Side-chain changes in a minibinder against a hemerythrin-like protein

A single glutamine on a target helix is the meeting point for the first helix, a loop and the third helix of the starting design. The target is a hemerythrin-like domain-containing protein from Bacterioplanes sanyensis, and the design is a 68-residue minibinder. Every structure and every effect on binding described here comes from computational prediction, and none has been measured.

Target sequence: MEYNECPVLDSEAVNREHDELVRLVNQAEYEAFMGRPARRQLLQLQHYMQQHFQQENSALTALSLPLAEQHQSDHQRLLALVERAYNSGDLDEMLEILTDQLPDAIVQHIDRFDRQAVNWLKRHQHSAA

Starting binder sequence: SNEDGLRFVSDLKEISRRFQNGEISPSEALRAVDEASDEARRADPTISAFNFLFAEVIKAKARAALNQ

Computed backbone of the complex, before any changes:
């Protein structure tokens, strides 16, 4: 997955988190490409996603951001792809998830949900009157 | 750790609730958010960026109240 595939958002901190997500996907993809189950790498990816999505979900709910339920539901879709890759007994299926399905889902998630959330938060950070 | 990030969100939710209910002043809310943010950064530099954006929204609301 290329780093420039992720939409650039109006938050450098959020963009850096997306870069780390890409790094973790790529490290698992590399192992899968080499014909390995990538179990440690997939667990690291899953742990990162679970931790960050739980914190994001709490903030989305607390602020009642637009589309908060749909945003949280999409976090579950991303996690389900990683769980499916981890539980797959088929290296071809795992590689398909890591090279295509998950990168596409990540880009869609960022563009549809993270962009909207960041823009909303930045407006409310500046439009206090 | 994840626990540190979730604690930070919980602290921010409580500060926001107390500020909105008039239990603390705008100045107290600003100070409380800054203290929670500083503690969170010391505890875990990998806390989700959305938490700090949430903190800034609370501070913006408190600052607006000081200007009214």
């Amino acid at each position: 997955m290329e780093y420039n595939e992720c939409p650039v958002l109006d938050s450098e901190a959020v963009n850096r988190e997306h870069d780390e997500l890409v790094r973790l996907v790529n490290q698992a993809e590399y192992e899968a490409f080499m014909g390995r189950p990538a179990r440690r790498q997939l667990l690291q990816l899953q742990h990162y996603m679970q931790q960050h999505f739980q914190q994001e979900n709490s903030a989305l709910t607390a602020l009642s951001l637009p589309l908060a339920e749909q945003h949280q539901s999409d976090h579950q879709r991303l996690l389900a792809l990683v769980e499916r890759a981890y539980n797959s007994g088929d290296l071809d299926e795992m590689l398909e998830i890591l090279t295509d399905q998950l990168p596409d889902a990540i880009v869609q998630h960022i563009d549809r949900f993270d962009r909207q959330a960041v823009n909303w938060l930045k407006r409310h950070q500046h439009s206090a009157a | 750790s994840n626990e540190d990030g979730l604690r930070f969100v919980s602290d921010l939710k409580e500060i926001s609730r107390r500020f909105q209910n008039g239990e603390i002043s705008p100045s107290e809310a600003l100070r409380a958010v800054d203290e929670a943010s500083d503690e969170a950064r010391r505890a875990d530099p990998t806390i989700s960026a959305f938490n700090f954006l949430f903190a800034e929204v609370i501070k913006a609301k408190a600052r607006a109240a000081l200007n009214q």

The glutamine is target Q55, which receives hydrogen bonds from binder N2, S48 and N51. Nearby, binder F50 lies among target V14, E56, A117, V118 and L121, while binder F54 rests on target A59, A62 and L63. The rest of the third helix runs past target H124, Q125 and A128. Each trial alters the best design so far, called the incumbent, and is compared with it.

Trial 1. S48->D/A49->I, where the loop enters the binder's third helix, is predicted to bind more weakly. In the incumbent, S48 lies against target Q55 and hydrogen-bonds to it through the backbone, while A49 touches target A13 and V14 and makes a backbone hydrogen bond to target E17. The variant cannot be placed reliably, so its contacts are unknown. Added charge or bulk could disturb such a close approach, but the two changes cannot be separated, and both are dropped.

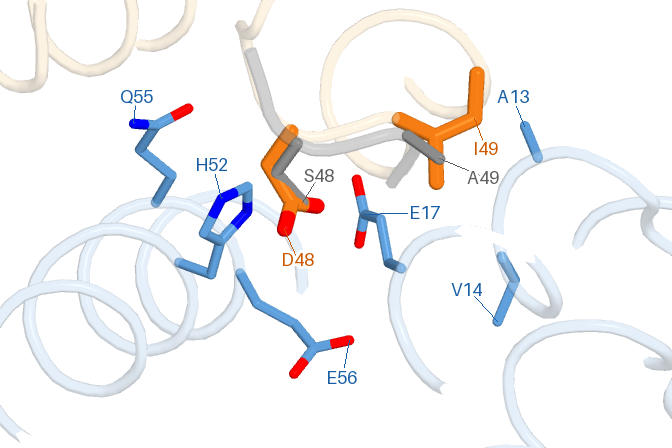
S48->D/A49->I near target A13, V14, E17 and Q55, with old side chains in gray, new ones in orange and target residues in blue. Here and below, any dashes link polar atoms that lie close in one sampled model; a bond that most other predictions lack is treated as absent in the text.

Trial 2. A49->K alone is expected to reduce affinity greatly. Lysine might seem a natural partner for target E17, yet the prediction settles on no dependable binding mode. Since the alanine brings its backbone up to E17 and its methyl group against target A13 and V14, there is probably little room for more, a reading that also fits the isoleucine of trial 1. Alanine stays.

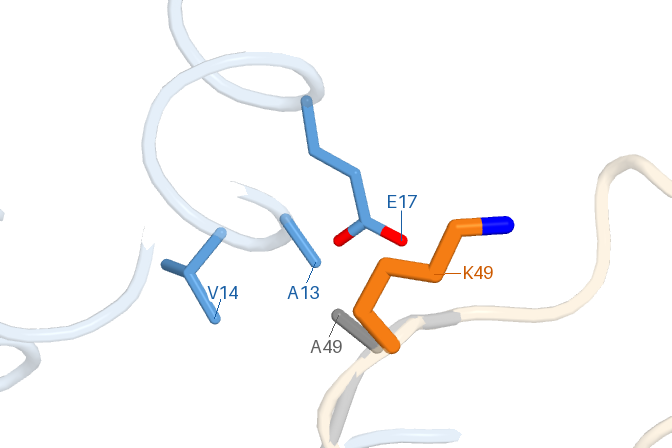
A49->K beside target A13, V14 and E17.

Trial 3. For E56->L/K61->V, both in the binder's third helix, the predicted effect is negative. Binder E56 originally lies against target Q125, whereas K61 has no persistent partner on the target. The modelled arrangement of the variant is too uncertain to interpret. Replacing two charged residues with nonpolar ones may suit this polar edge poorly or unsettle the helix itself, and neither change is kept.

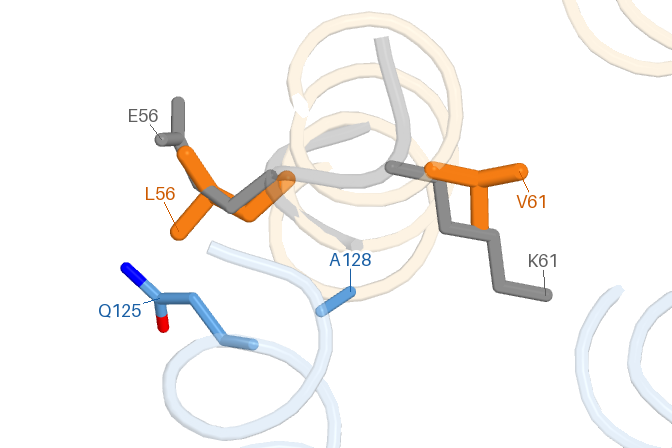
E56->L/K61->V with target Q125 and A128.

Trial 4. V9->L, in the binder's first helix, leaves predicted affinity essentially unchanged. Valine touches target S58, and the longer leucine reaches target Q55 and A59 as well. Elsewhere, binder V57 exchanges target H124 for L63, and binder F50 loses touch with target V118. The larger side chain seems to redistribute the packing without improving it, so the incumbent retains valine.

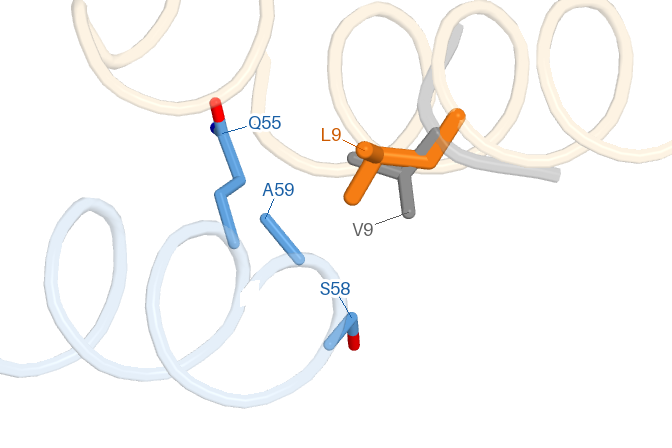
V9->L against target Q55, S58 and A59.

Trial 5. D44->E, in the binder loop before the third helix, is predicted to bind more tightly. The aspartate only grazes target Q51, and the glutamate has no lasting contact with the target at all. Binder A49 does gain packing against target E17, so the extra methylene may let the loop settle differently, but the contacts offer no direct explanation. E44 becomes part of the incumbent.

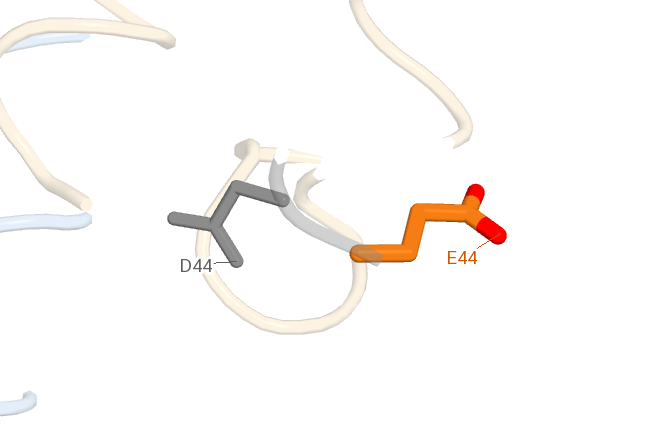
D44->E, with the old binder laid onto the new pose and no target residue close enough to be drawn.

Trial 6. L6->K/Q68->E, pairing a change in the binder's first helix with one at its C-terminus, underperforms in silico. L6 covers target Q54 and Q55, while Q68 makes no regular contact. No trustworthy complex emerges for the variant. Putting a charge where leucine shields the glutamines is a plausible cause, although the terminal change may contribute. The pair is discarded.

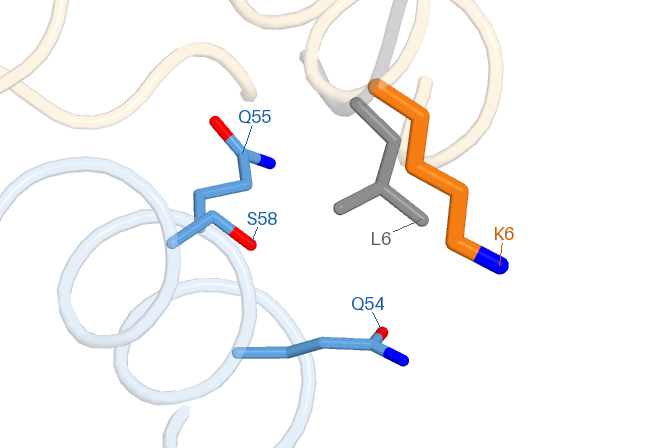
L6->K near target Q54, Q55 and S58.

Trial 7. A60->D, further along the binder's third helix, is expected to give a weaker binder. The alanine rests against target Q125; with aspartate, the position of the binder becomes uncertain. Aspartate is less favorable within a helix and is costly to strip of water, either of which could matter at a close contact. The incumbent keeps A60.

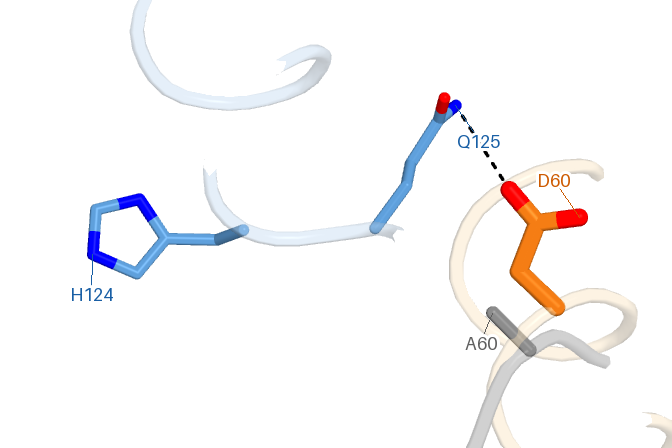
A60->D next to target H124 and Q125.

Trial 8. The predicted effect of F50->E/A64->V, both in the binder's third helix, is strongly negative. In the incumbent, the F50 ring sits among target V14, E56, L60, A117, V118 and L121, and A64 touches target A128. The variant yields no credible docked structure. A carboxylate in a largely nonpolar pocket, close to the target's own E56, is the likelier problem, though the valine is not tested separately. Neither change is carried forward.

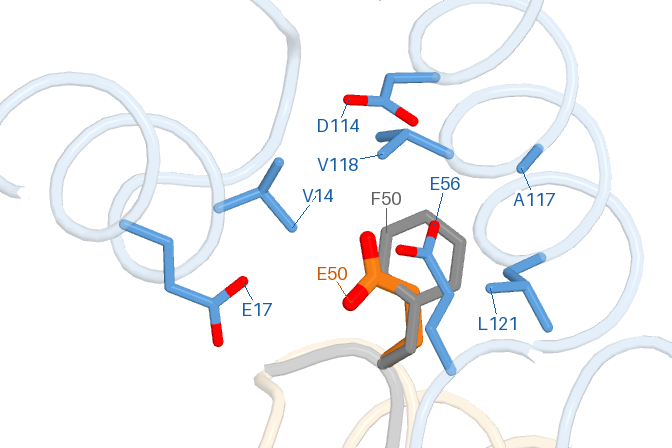
F50->E among target V14, E17, E56, D114, A117, V118 and L121.

Trial 9. N51->L, near the start of the binder's third helix, is expected to enhance affinity markedly. Asparagine hydrogen-bonds to target Q55, and leucine packs against the same residue instead. Binder F50 also gains contact with target D114, while binder A64 leaves target A128. A glutamine has methylene groups as well as an amide, and covering it with a nonpolar side chain is apparently worth more here than a hydrogen bond that must compete with water. L51 joins E44 in the incumbent.

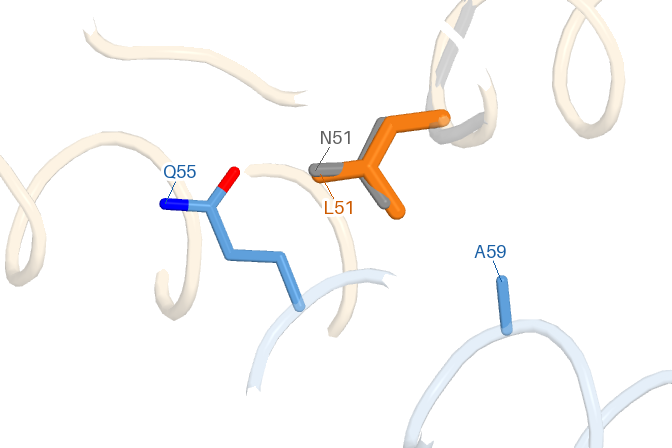
L51 replacing asparagine, N51->L, beside target Q55 and A59.

Trial 10. With G5->P in its first helix, the binder is predicted to bind more weakly. Glycine only brushes target Q55, and proline does little more against target Q51 and Q55. The main difference lies at binder N2, which loses its packing on target Q51 and its hydrogen bonds to target Q54 and Q55, although binder T46 gains contact with Q51. Proline lacks a backbone amide hydrogen and may distort the start of the helix enough to pull N2 away. Glycine is retained.

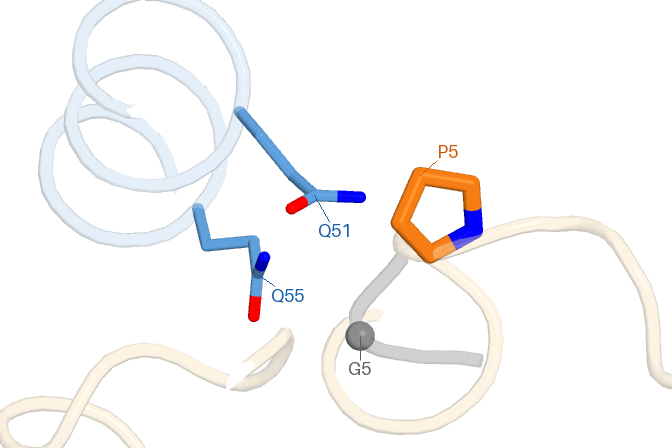
G5->P near target Q51 and Q55.

Trial 11. L51->I underperforms the incumbent in silico. Isoleucine still packs against target Q55, and binder L6 gains contact there too, but binder T46 loses its backbone hydrogen bond to Q55 and binder A49 its packing on target E17. Since the two side chains are isomers, shape is the probable explanation: branching next to the backbone may shift the helix and the loop before it. Leucine remains at position 51.

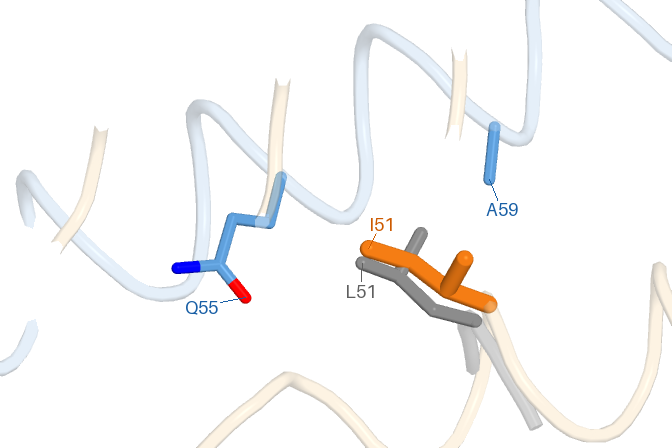
L51->I beside target Q55 and A59.

Trial 12. V9->N, in the binder's first helix, is expected to make a much weaker binder. Asparagine touches target S58 as valine does, without forming a hydrogen bond to it. Binder A49 loses its packing on target E17, and binder A64 regains target A128. These small shifts hardly account for so large an effect. Since leucine is tolerated in trial 4, the position appears to need a nonpolar side chain, perhaps partly to support the binder's own fold, and valine is kept.

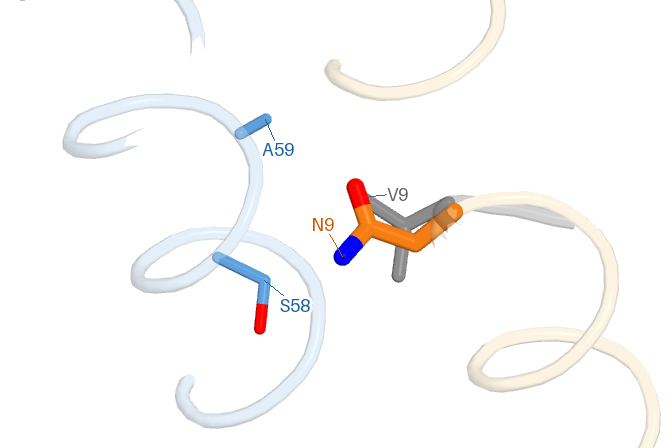
V9->N next to target S58 and A59.

Trial 13. F50->W/L53->E, about a turn apart in the binder's third helix, is predicted to bind more tightly. Tryptophan keeps the phenylalanine's contacts with target V14, E56, D114, A117 and L121, reaches target V118, and adds a hydrogen bond to target E56. Glutamate still lies against target L121, as leucine does, but also forms a salt bridge with target K122 and hydrogen bonds to target S11 and Q125, with a further backbone bond to Q125. Binder V57 gains contact with target L63. Both new side chains combine packing with a polar group that finds a partner, which may explain the gain, though their separate shares are unknown. Both enter the incumbent.

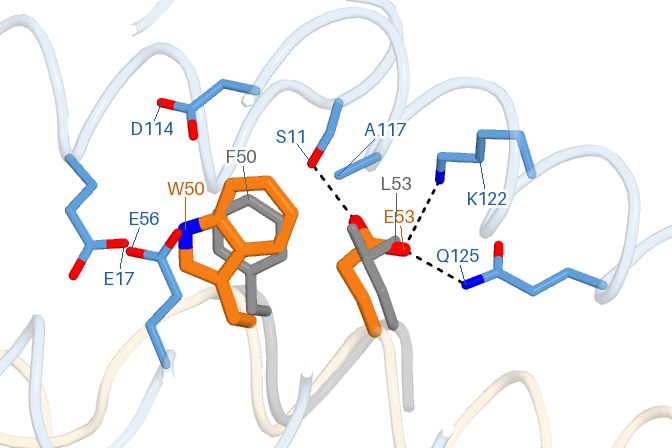
F50->W/L53->E with target S11, E17, E56, D114, A117, K122 and Q125.

Trial 14. Shortening the new glutamate, E53->D, is expected to reduce affinity sharply. Aspartate still touches target L121 and hydrogen-bonds to target Q125, but the salt bridge to target K122, the hydrogen bond to target S11 and the backbone bond to Q125 all disappear. Binder T46 also loses its backbone hydrogen bond to target Q51. The charge is the same, which suggests that a carboxylate here needs the length of glutamate to reach its partners. E53 stays.

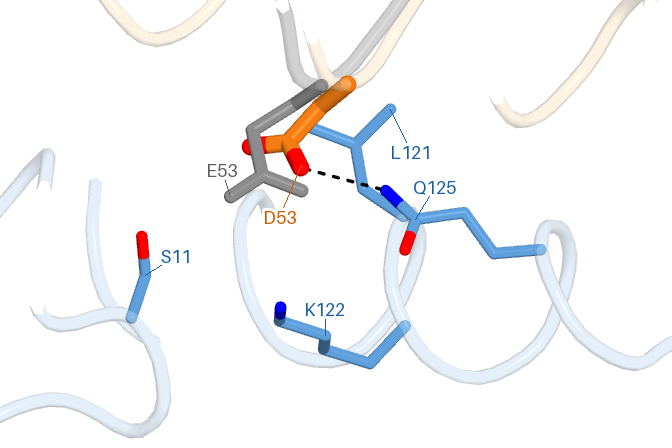
E53->D among target S11, L121, K122 and Q125.

Trial 15. I47->V/F54->R, in the binder's loop and third helix respectively, underperforms by a wide margin in silico. Position 47 stays marginal, skimming target H52 and Q55 with either residue, and E17 as well with valine. Arginine touches the same target A59, A62 and L63 as phenylalanine, but brings a charge to a nonpolar patch with no acidic partner. Binder K13 loses target A62, binder V57 loses target H124, and binder T46 loses its backbone bond to target Q51. The arginine is the more probable cause, though it is not isolated, and both changes are set aside.

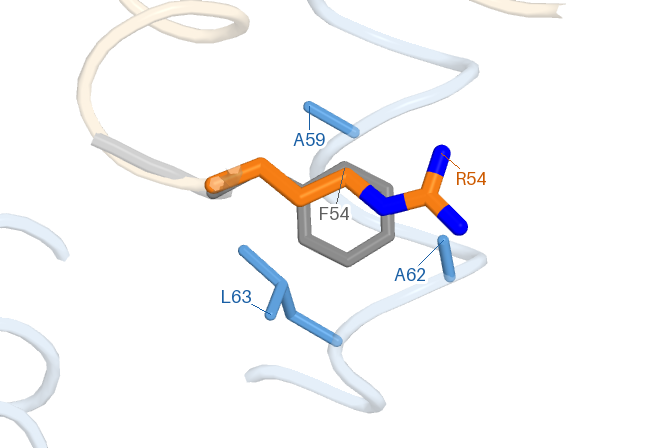
F54->R over target A59, A62 and L63.

Trial 16. F54->Y/V57->H, on one face of the binder's third helix, is predicted to bind far more weakly. Tyrosine keeps target A62 and L63 but loses A59. Histidine keeps target L63 and meets W120, giving up the valine's contacts with L121 and H124. The binder loop also shifts: T46 trades its backbone bonds to target Q51 and Q55 for one to H52, and S48 gains a hydrogen bond to target E17. Binder K13 again leaves target A62. Larger, more polar side chains seem to seat the helix less well on this nonpolar surface, though either change could be responsible. The incumbent stands.

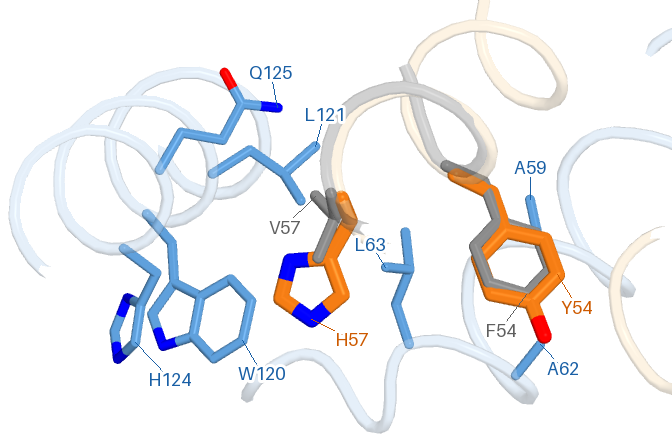
F54->Y/V57->H with target A59, A62, L63, W120, L121, H124 and Q125.

The best design overall is that of trial 13, carrying D44->E/F50->W/N51->L/L53->E. Its interface is modelled with confidence, and it is predicted to bind much more tightly than the starting design.

Final binder sequence: SNEDGLRFVSDLKEISRRFQNGEISPSEALRAVDEASDEARRAEPTISAWLFEFAEVIKAKARAALNQ

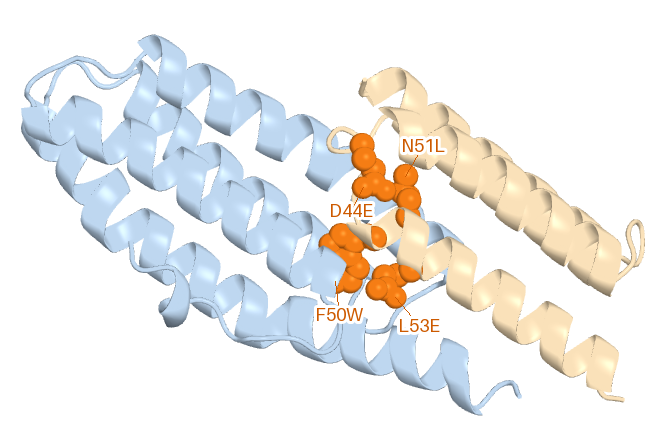
The whole final complex, with the target in pale blue, the binder in pale orange and the side chains that differ from the start as orange spheres.

The predictions favor an interface carried by the binder's third helix. Position 50 suits a large aromatic residue in the pocket of target V14, A117, V118 and L121, where tryptophan can also hydrogen-bond to target E56. Position 51 favors leucine against target Q55, over both asparagine and isoleucine. At position 53, glutamate has the reach to engage target S11, K122 and Q125, and is favored in combination with W50. Binder F54 and V57 supply nonpolar cover for the target surface from A59 to L63 and around L121, although the evidence for them comes only from paired changes.

Around this core, the predictions favor alanine at binder positions 49 and 60, valine or leucine at 9, and glutamate at 44, the last for reasons that remain unclear. They argue against proline at position 5, asparagine at 9, lysine at 49 and aspartate at 53 or 60. More generally, they disfavor charged or polar groups on the target's nonpolar patches, and reward them where a side chain is long enough to reach a complementary partner.